A tyrosine on a helix of the target, the eukaryotic large ribosomal subunit protein eL30, sits in the middle of the binding site. The starting design, a 77-residue minibinder, meets it with its second and third helices. All structures and effects described here come from calculations on the interface, and none from experiment.

Target sequence: MVATKKTKKSLESINSRLQLVMKSGKYVLGYKQTLKMIRHGKVKLVILANNCPALRKSEVEYYAMLAKTGVHHYSGNNIELGTACGKYYRVCTLAIIDPGDSDIIRNMPEQTGEK

Starting design: GDDIDDLLDELERLVRELFRIDPNDEDFRELLRRAVAILHALLENADDGGFSDEQEKMLVKMLRMFKAIIRIYRERN

Predicted structure:
Amino acid sequence: MVATKKTKKSLESINSRLQLVMKSGKYVLGYKQTLKMIRHGKVKLVILANNCPALRKSEVEYYAMLAKTGVHHYSGNNIELGTACGKYYRVCTLAIIDPGDSDIIRNMPEQTGEK
Amino acid sequence: GDDIDDLLDELERLVRELFRIDPNDEDFRELLRRAVAILHALLENADDGGFSDEQEKMLVKMLRMFKAIIRIYRERN
Repeated sequence: MVATKKTKKSLESINSRLQLVMKSGKYVLGYKQTLKMIRHGKVKLVILANNCPALRKSEVEYYAMLAKTGVHHYSGNNIELGTACGKYYRVCTLAIIDPGDSDIIRNMPEQTGEK
Repeated sequence: GDDIDDLLDELERLVRELFRIDPNDEDFRELLRRAVAILHALLENADDGGFSDEQEKMLVKMLRMFKAIIRIYRERN
């Protein structure tokens, strides 16, 4: 087993942890708010949908690298990520400020080693 | 326009130079500072729109190269 892949099992695990962040933690949604919070050093983890546009993705990765903020590349698209966030709209980019009761920061798959 | 292409050309030149010199060279930090300033100016202009597809592809390339440079610089420490 390598970096990704596990199918539904991996996605279900991250979705459950993400839902708990939405319920008990602090976060911002969207590209501009995510960049703003990354630059201010407020972000614990960034999540990017698998269909995030290349420039937007690269810019977020760059600023996250500067801030030493972890980035998780979500295996689903912006519709699936939006649904996982409990939203009726697409979410391409999301920043977690405070995970609340979620262990998403501690148990982040695919986060390790990549900066 | 022409200003964006000029900035991209200068950024590419600085990035190539940063890959050639030793991270411990006293000029490295100053060249990096200049390159970062240009990159951030380009990113601000990209947020306003008006970049062509080709200009956006070049900016993505520069961001990837910057990521590699920053890793090399941090590993020196």

Around the target's Tyr62, the site runs from Ala54 and Leu55 at one end, past the acidic Glu59, to Met65, Leu66 and Lys68 at the other. Each mutant is made from and compared with the working design, the best design so far.

## Mutant 1: L39A

Leu39, on binder helix 2, rests against the target's Tyr62. Trimming it to alanine is predicted to be damaging. Ala39 only grazes the ring, while binder Val60 gains contact with target Ser58 and binder Arg74 is no longer near target Lys68. Lost packing may contribute, though the contacts alone do not establish the cause.

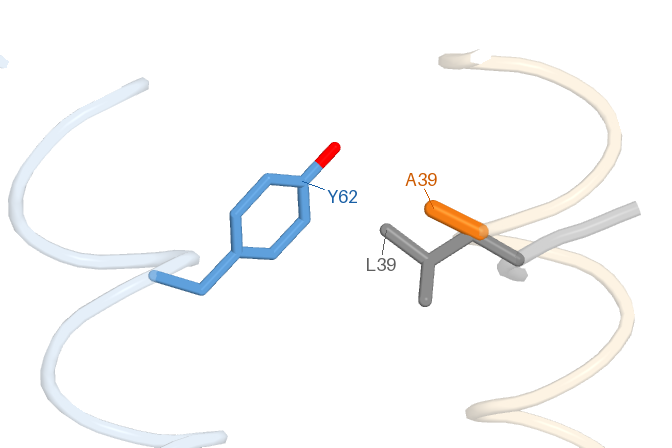
L39A beside target Tyr62, with the old side chain in gray, the new one in orange and the target in blue. The close-ups each come from a single predicted structure, whose polar contacts are dashed; a bond that most other predictions lack is treated as absent in the text.

## Mutant 2: V60Y

Tyrosine replaces Val60, which lies against target Ala54 and Leu55 from binder helix 3. The mutant ranks far lower. It cannot be placed reliably on the target, possibly because the ring is too large for a space that suits valine.

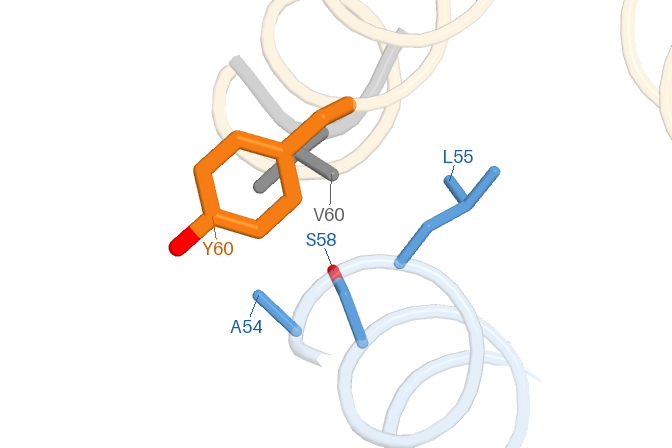
V60Y with target Ala54, Leu55 and Ser58.

## Mutant 3: L59K

The binder's Leu59, also on helix 3, touches target Leu55 and here becomes lysine. Predicted affinity falls sharply. No dependable binding arrangement emerges, and the likely cost is a charge placed where two leucines shield each other from water.

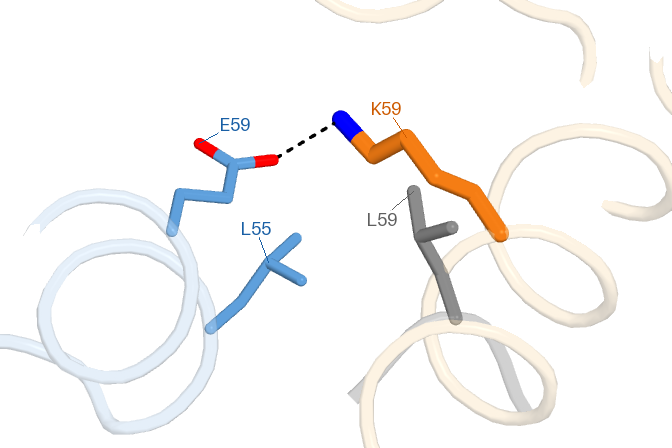
L59K near the target's Leu55 and Glu59.

## Mutant 4: R74K

Near the end of binder helix 3, Arg74 hydrogen-bonds to the backbone of target Met65 and Leu66 and lies against the like-charged Lys68. With lysine here, the design underperforms in silico. Lys74 merely brushes Met65 and Leu66. Since the charge is unchanged, the loss probably reflects arginine's longer reach and its branched head, which can donate hydrogen bonds to neighbouring carbonyls.

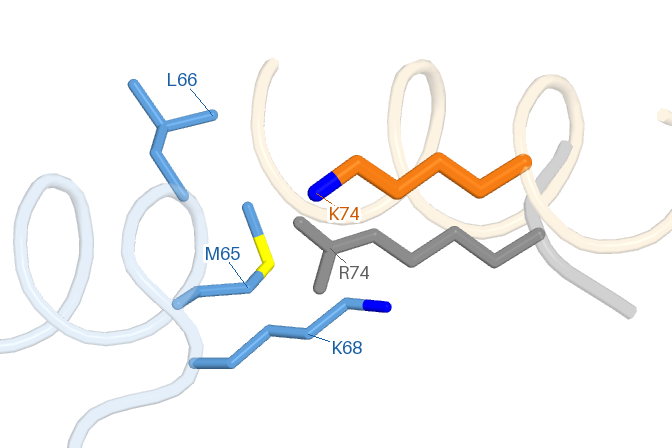
R74K with target Met65, Leu66 and Lys68.

## Mutant 5: F66Y

This change adds a hydroxyl to Phe66, a binder helix 3 residue that leans on target Tyr62. It is predicted to be severely damaging. The mutant's placement is uncertain, but one plausible reason is that the hydroxyl finds neither room nor a hydrogen-bond partner.

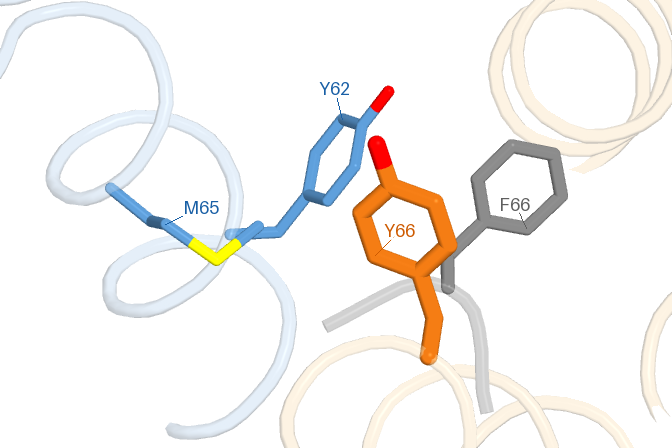
F66Y beside the target's Tyr62 and Met65.

## Mutant 6: L63Q

Glutamine takes the place of Leu63, which sits midway along binder helix 3 against target Ser58, Glu59 and Tyr62. The design ranks much lower. Its new contacts cannot be assigned with confidence. A polar amide at the centre of the interface would probably shed water without adequate compensation.

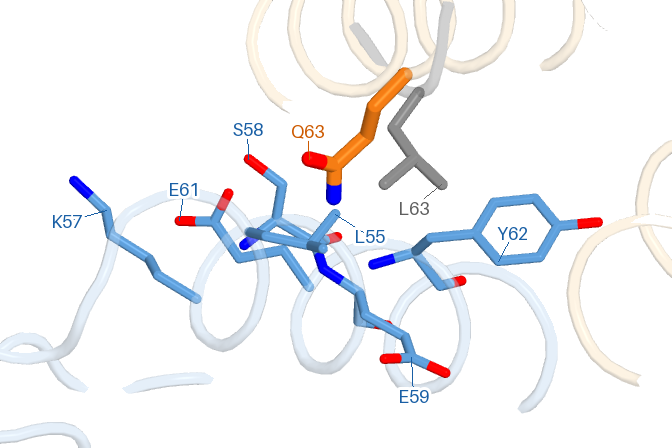
L63Q, laid onto the working design's pose, with target residues including Ser58, Glu59 and Tyr62.

## Mutant 7: E56D

Glu56, early in binder helix 3, contacts target Leu55. Shortening it to aspartate is predicted to be tolerated, with no real gain, so the starting design remains the working design. Asp56 hardly reaches Leu55, which suggests that this contact contributes little.

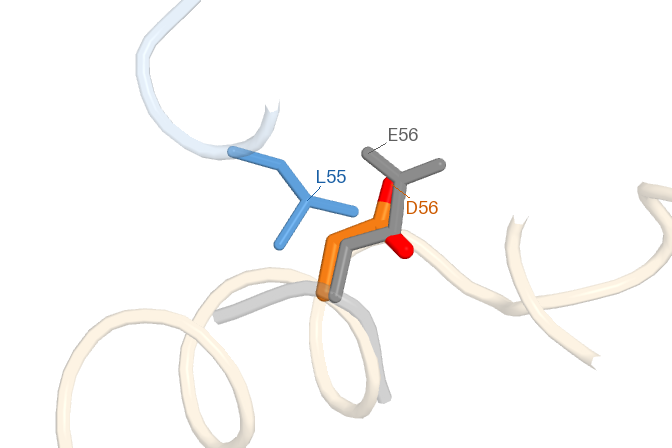
E56D next to target Leu55.

## Mutant 8: K67M

Lys67 on binder helix 3 lies against target Met65 and is changed to methionine. Predicted affinity rises, and the mutant becomes the working design. Met67 keeps that contact and adds target Glu61 and Tyr62, although binder Arg74 loses its hydrogen bond to the target's Leu66 backbone. Methionine is long and flexible like lysine but uncharged, so it can probably settle against the aromatic ring and its neighbours without the cost of burying an ammonium group.

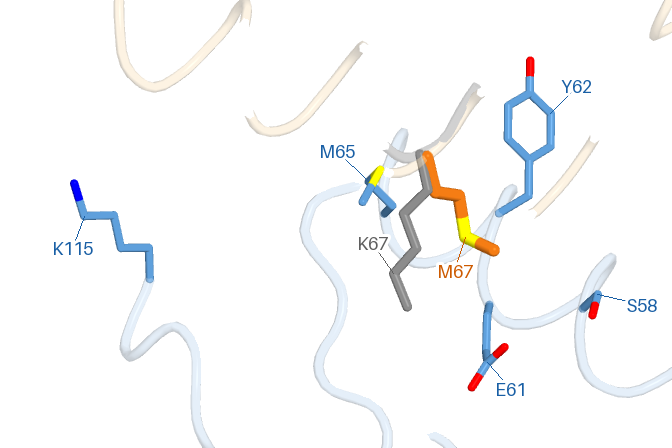
K67M among target residues including Glu61, Tyr62 and Met65.

## Mutant 9: L43K

From binder helix 2, Leu43 meets target Glu59, Tyr62 and Tyr63. A lysine in its place underperforms badly in silico. The model gives no trustworthy pose. Pairing with Glu59 might seem attractive, but losing nonpolar packing against the tyrosines and burying a charge probably cost more.

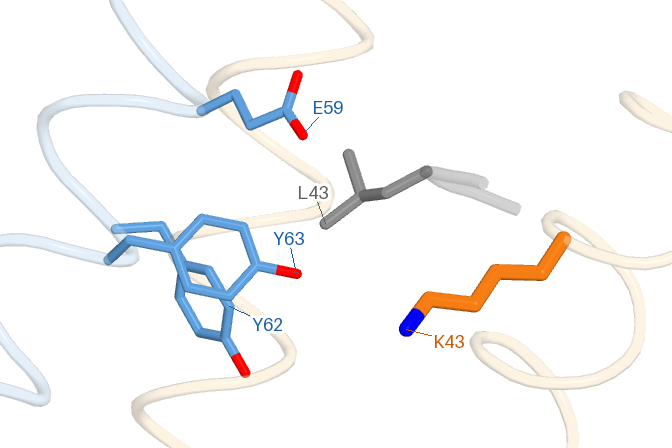
L43K, overlaid on the working design's pose, with target Glu59, Tyr62 and Tyr63.

## Mutant 10: V60P

Binder Val60, the partner of target Ala54 and Leu55, now becomes proline. Predicted affinity falls steeply. Pro60 touches the same residues, and binder Arg74 even regains its bond to target Leu66, so the contacts do not explain the result. Proline lacks a backbone amide hydrogen and probably strains helix 3.

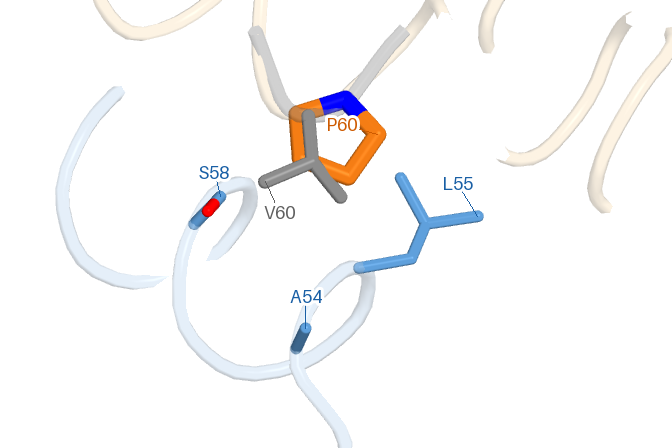
V60P with the target's Ala54, Leu55 and Ser58.

## Mutant 11: F66M

Methionine replaces binder Phe66, whose ring touches target Tyr62. The mutant outperforms the working design in silico, and F66M is carried forward alongside K67M. Met66 has no persistent contact with the target, while binder Arg74 recovers its hydrogen bond to the target's Leu66 backbone. The benefit may be indirect: a flexible nonpolar side chain could let the helices seat better, whereas the bulkier, more polar tyrosine could hinder them.

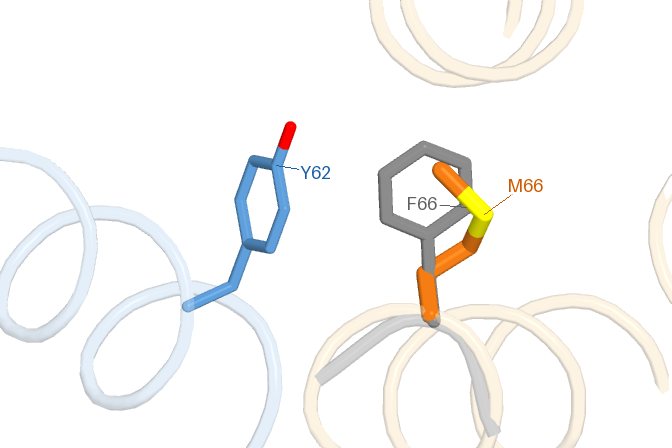
F66M near target Tyr62.

## Mutant 12: I4T

Ile4, on binder helix 1, has no lasting contact with the target and is changed to threonine. The ranking is essentially unchanged, and the change is not kept. Thr4 also stays clear of the target, consistent with this position lying outside the binding face.

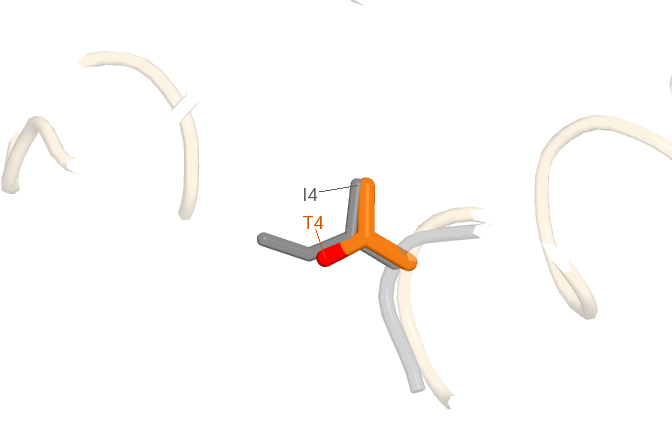
I4T, with no target residue close enough to draw.

## Mutant 13: E54K

This change reverses the charge of Glu54, a binder helix 3 residue without a steady partner on the target. Predicted affinity holds about level, and the working design stays as it is. Lys54 finds no partner either, so its charge probably has little bearing on the interface.

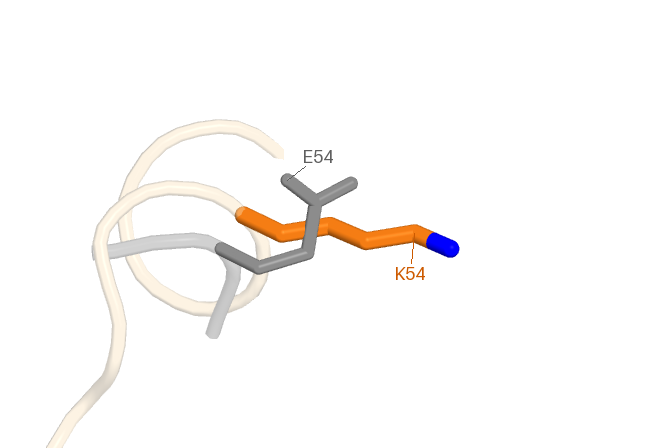
E54K, with no target residue within drawing range.

## Mutant 14: L39F

Binder Leu39, in contact with target Tyr62, is enlarged to phenylalanine. The change is predicted to be strongly damaging. Phe39 still meets Tyr62, and binder Arg71 now touches target Met65, but binder Asp47 loses its hydrogen bond to target Tyr31 and moves away from target Glu59. Shifts so far apart suggest that the larger ring tilts the binder on the site.

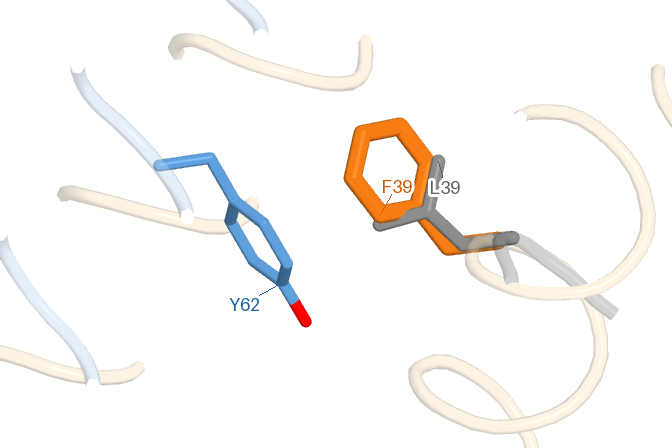
L39F beside the target's Tyr62.

## Mutant 15: D47E

Asp47 on binder helix 2 hydrogen-bonds to target Tyr31 and sits near the like-charged target Glu59. Lengthened to glutamate, it gives a mutant that ranks about the same and is not carried forward. Glu47 trades the hydrogen bond for a salt bridge with target Arg39 and remains close to Glu59. One polar interaction seems to compensate for the other.

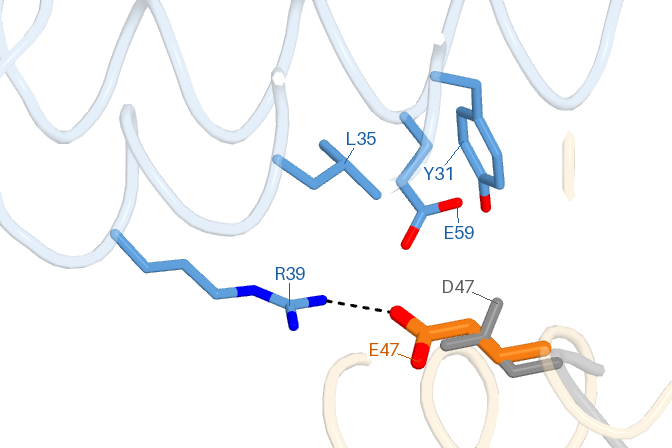
D47E with target Tyr31, Leu35, Arg39 and Glu59.

## Mutant 16: E56Q

Glutamine removes the charge of binder Glu56, which lies against target Leu55. In silico the mutant performs on a par with the working design, which is retained. Gln56 preserves the contact, so the negative charge appears dispensable.

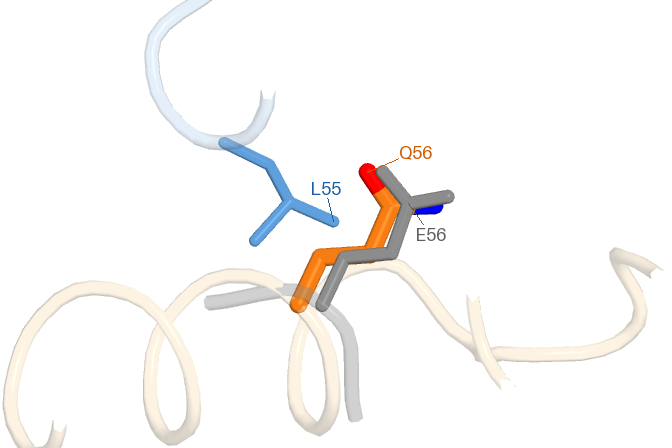
E56Q alongside target Leu55.

## Mutant 17: L39G

Glycine removes the side chain with which binder Leu39 touches target Tyr62. The change is predicted to be tolerated, without an advantage, and Leu39 stays in the working design. Gly39 makes no stable target contact, and the interface rearranges. Binder His40 leaves target Tyr62 to hydrogen-bond with Tyr63, binder Asp47 forms a salt bridge with target Lys32, binder Met66 reaches Tyr62, and binder Val60 loses target Ala54.

These new interactions, which the alanine mutant did not gain, may offset the missing leucine. That mutant also lacked Met66 and Met67, so the two results do not form a simple size series.

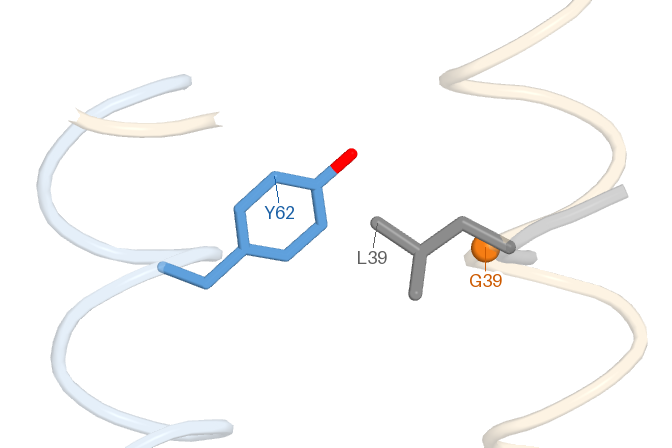
L39G near target Tyr62.

## Mutant 18: E56A

Binder Glu56, the neighbour of target Leu55, is cut back to alanine. Predicted affinity scarcely moves, and the change is not adopted. Ala56 makes only glancing contact with Leu55, while binder Phe51 comes to rest against it and may compensate. Together with the aspartate and glutamine mutants, this marks position 56 as permissive.

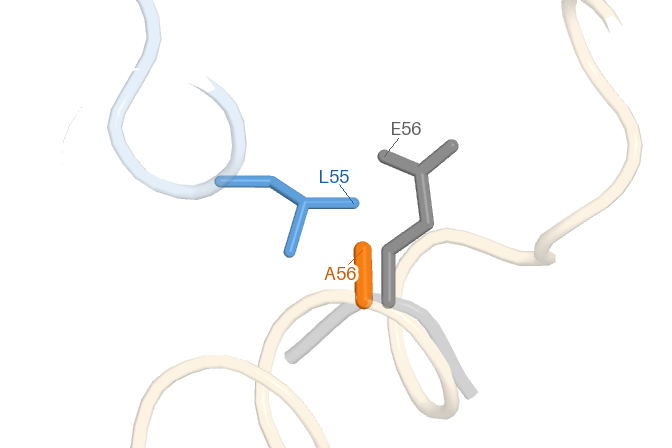
E56A beside the target's Leu55.

## The resulting design

The best design overall carries K67M and F66M. It ranks far higher than the starting design, and its interface is predicted with confidence.

Final sequence: GDDIDDLLDELERLVRELFRIDPNDEDFRELLRRAVAILHALLENADDGGFSDEQEKMLVKMLRMMMAIIRIYRERN

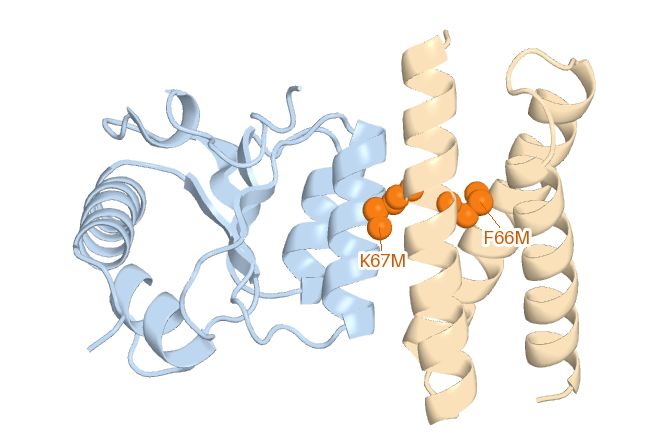
The whole final complex, with the target in pale blue, the binder in pale orange and the side chains changed by F66M and K67M as orange spheres.

## What this target wants from a binder

The predictions favor a nonpolar face built around the target's Tyr62 and extending to its Leu55 and Met65. Binder Leu43 and Leu63 cover the centre, while Leu59 and Val60 cover the Leu55 end. Toward target Met65, which binder Ile70 also touches, methionine is preferred to lysine at position 67. At binder position 66, flexible methionine is preferred to either aromatic residue tested, even without a steady target contact.

Polar contacts flank this face. Arginine is favored over lysine at binder position 74, where it bonds to the target backbone, and either acidic residue serves at 47. Binder His40 hydrogen-bonds to target Tyr62, but its contribution is untested. Binder positions 4, 54 and 56 accept the changes tried.

The predictions argue against lysine at binder positions 43 and 59, glutamine at 63, tyrosine at 60 or 66, and proline at 60. At position 39 they disfavor phenylalanine strongly and alanine less so. Glycine is tolerated there with a rearranged interface, which leaves leucine as the conservative choice.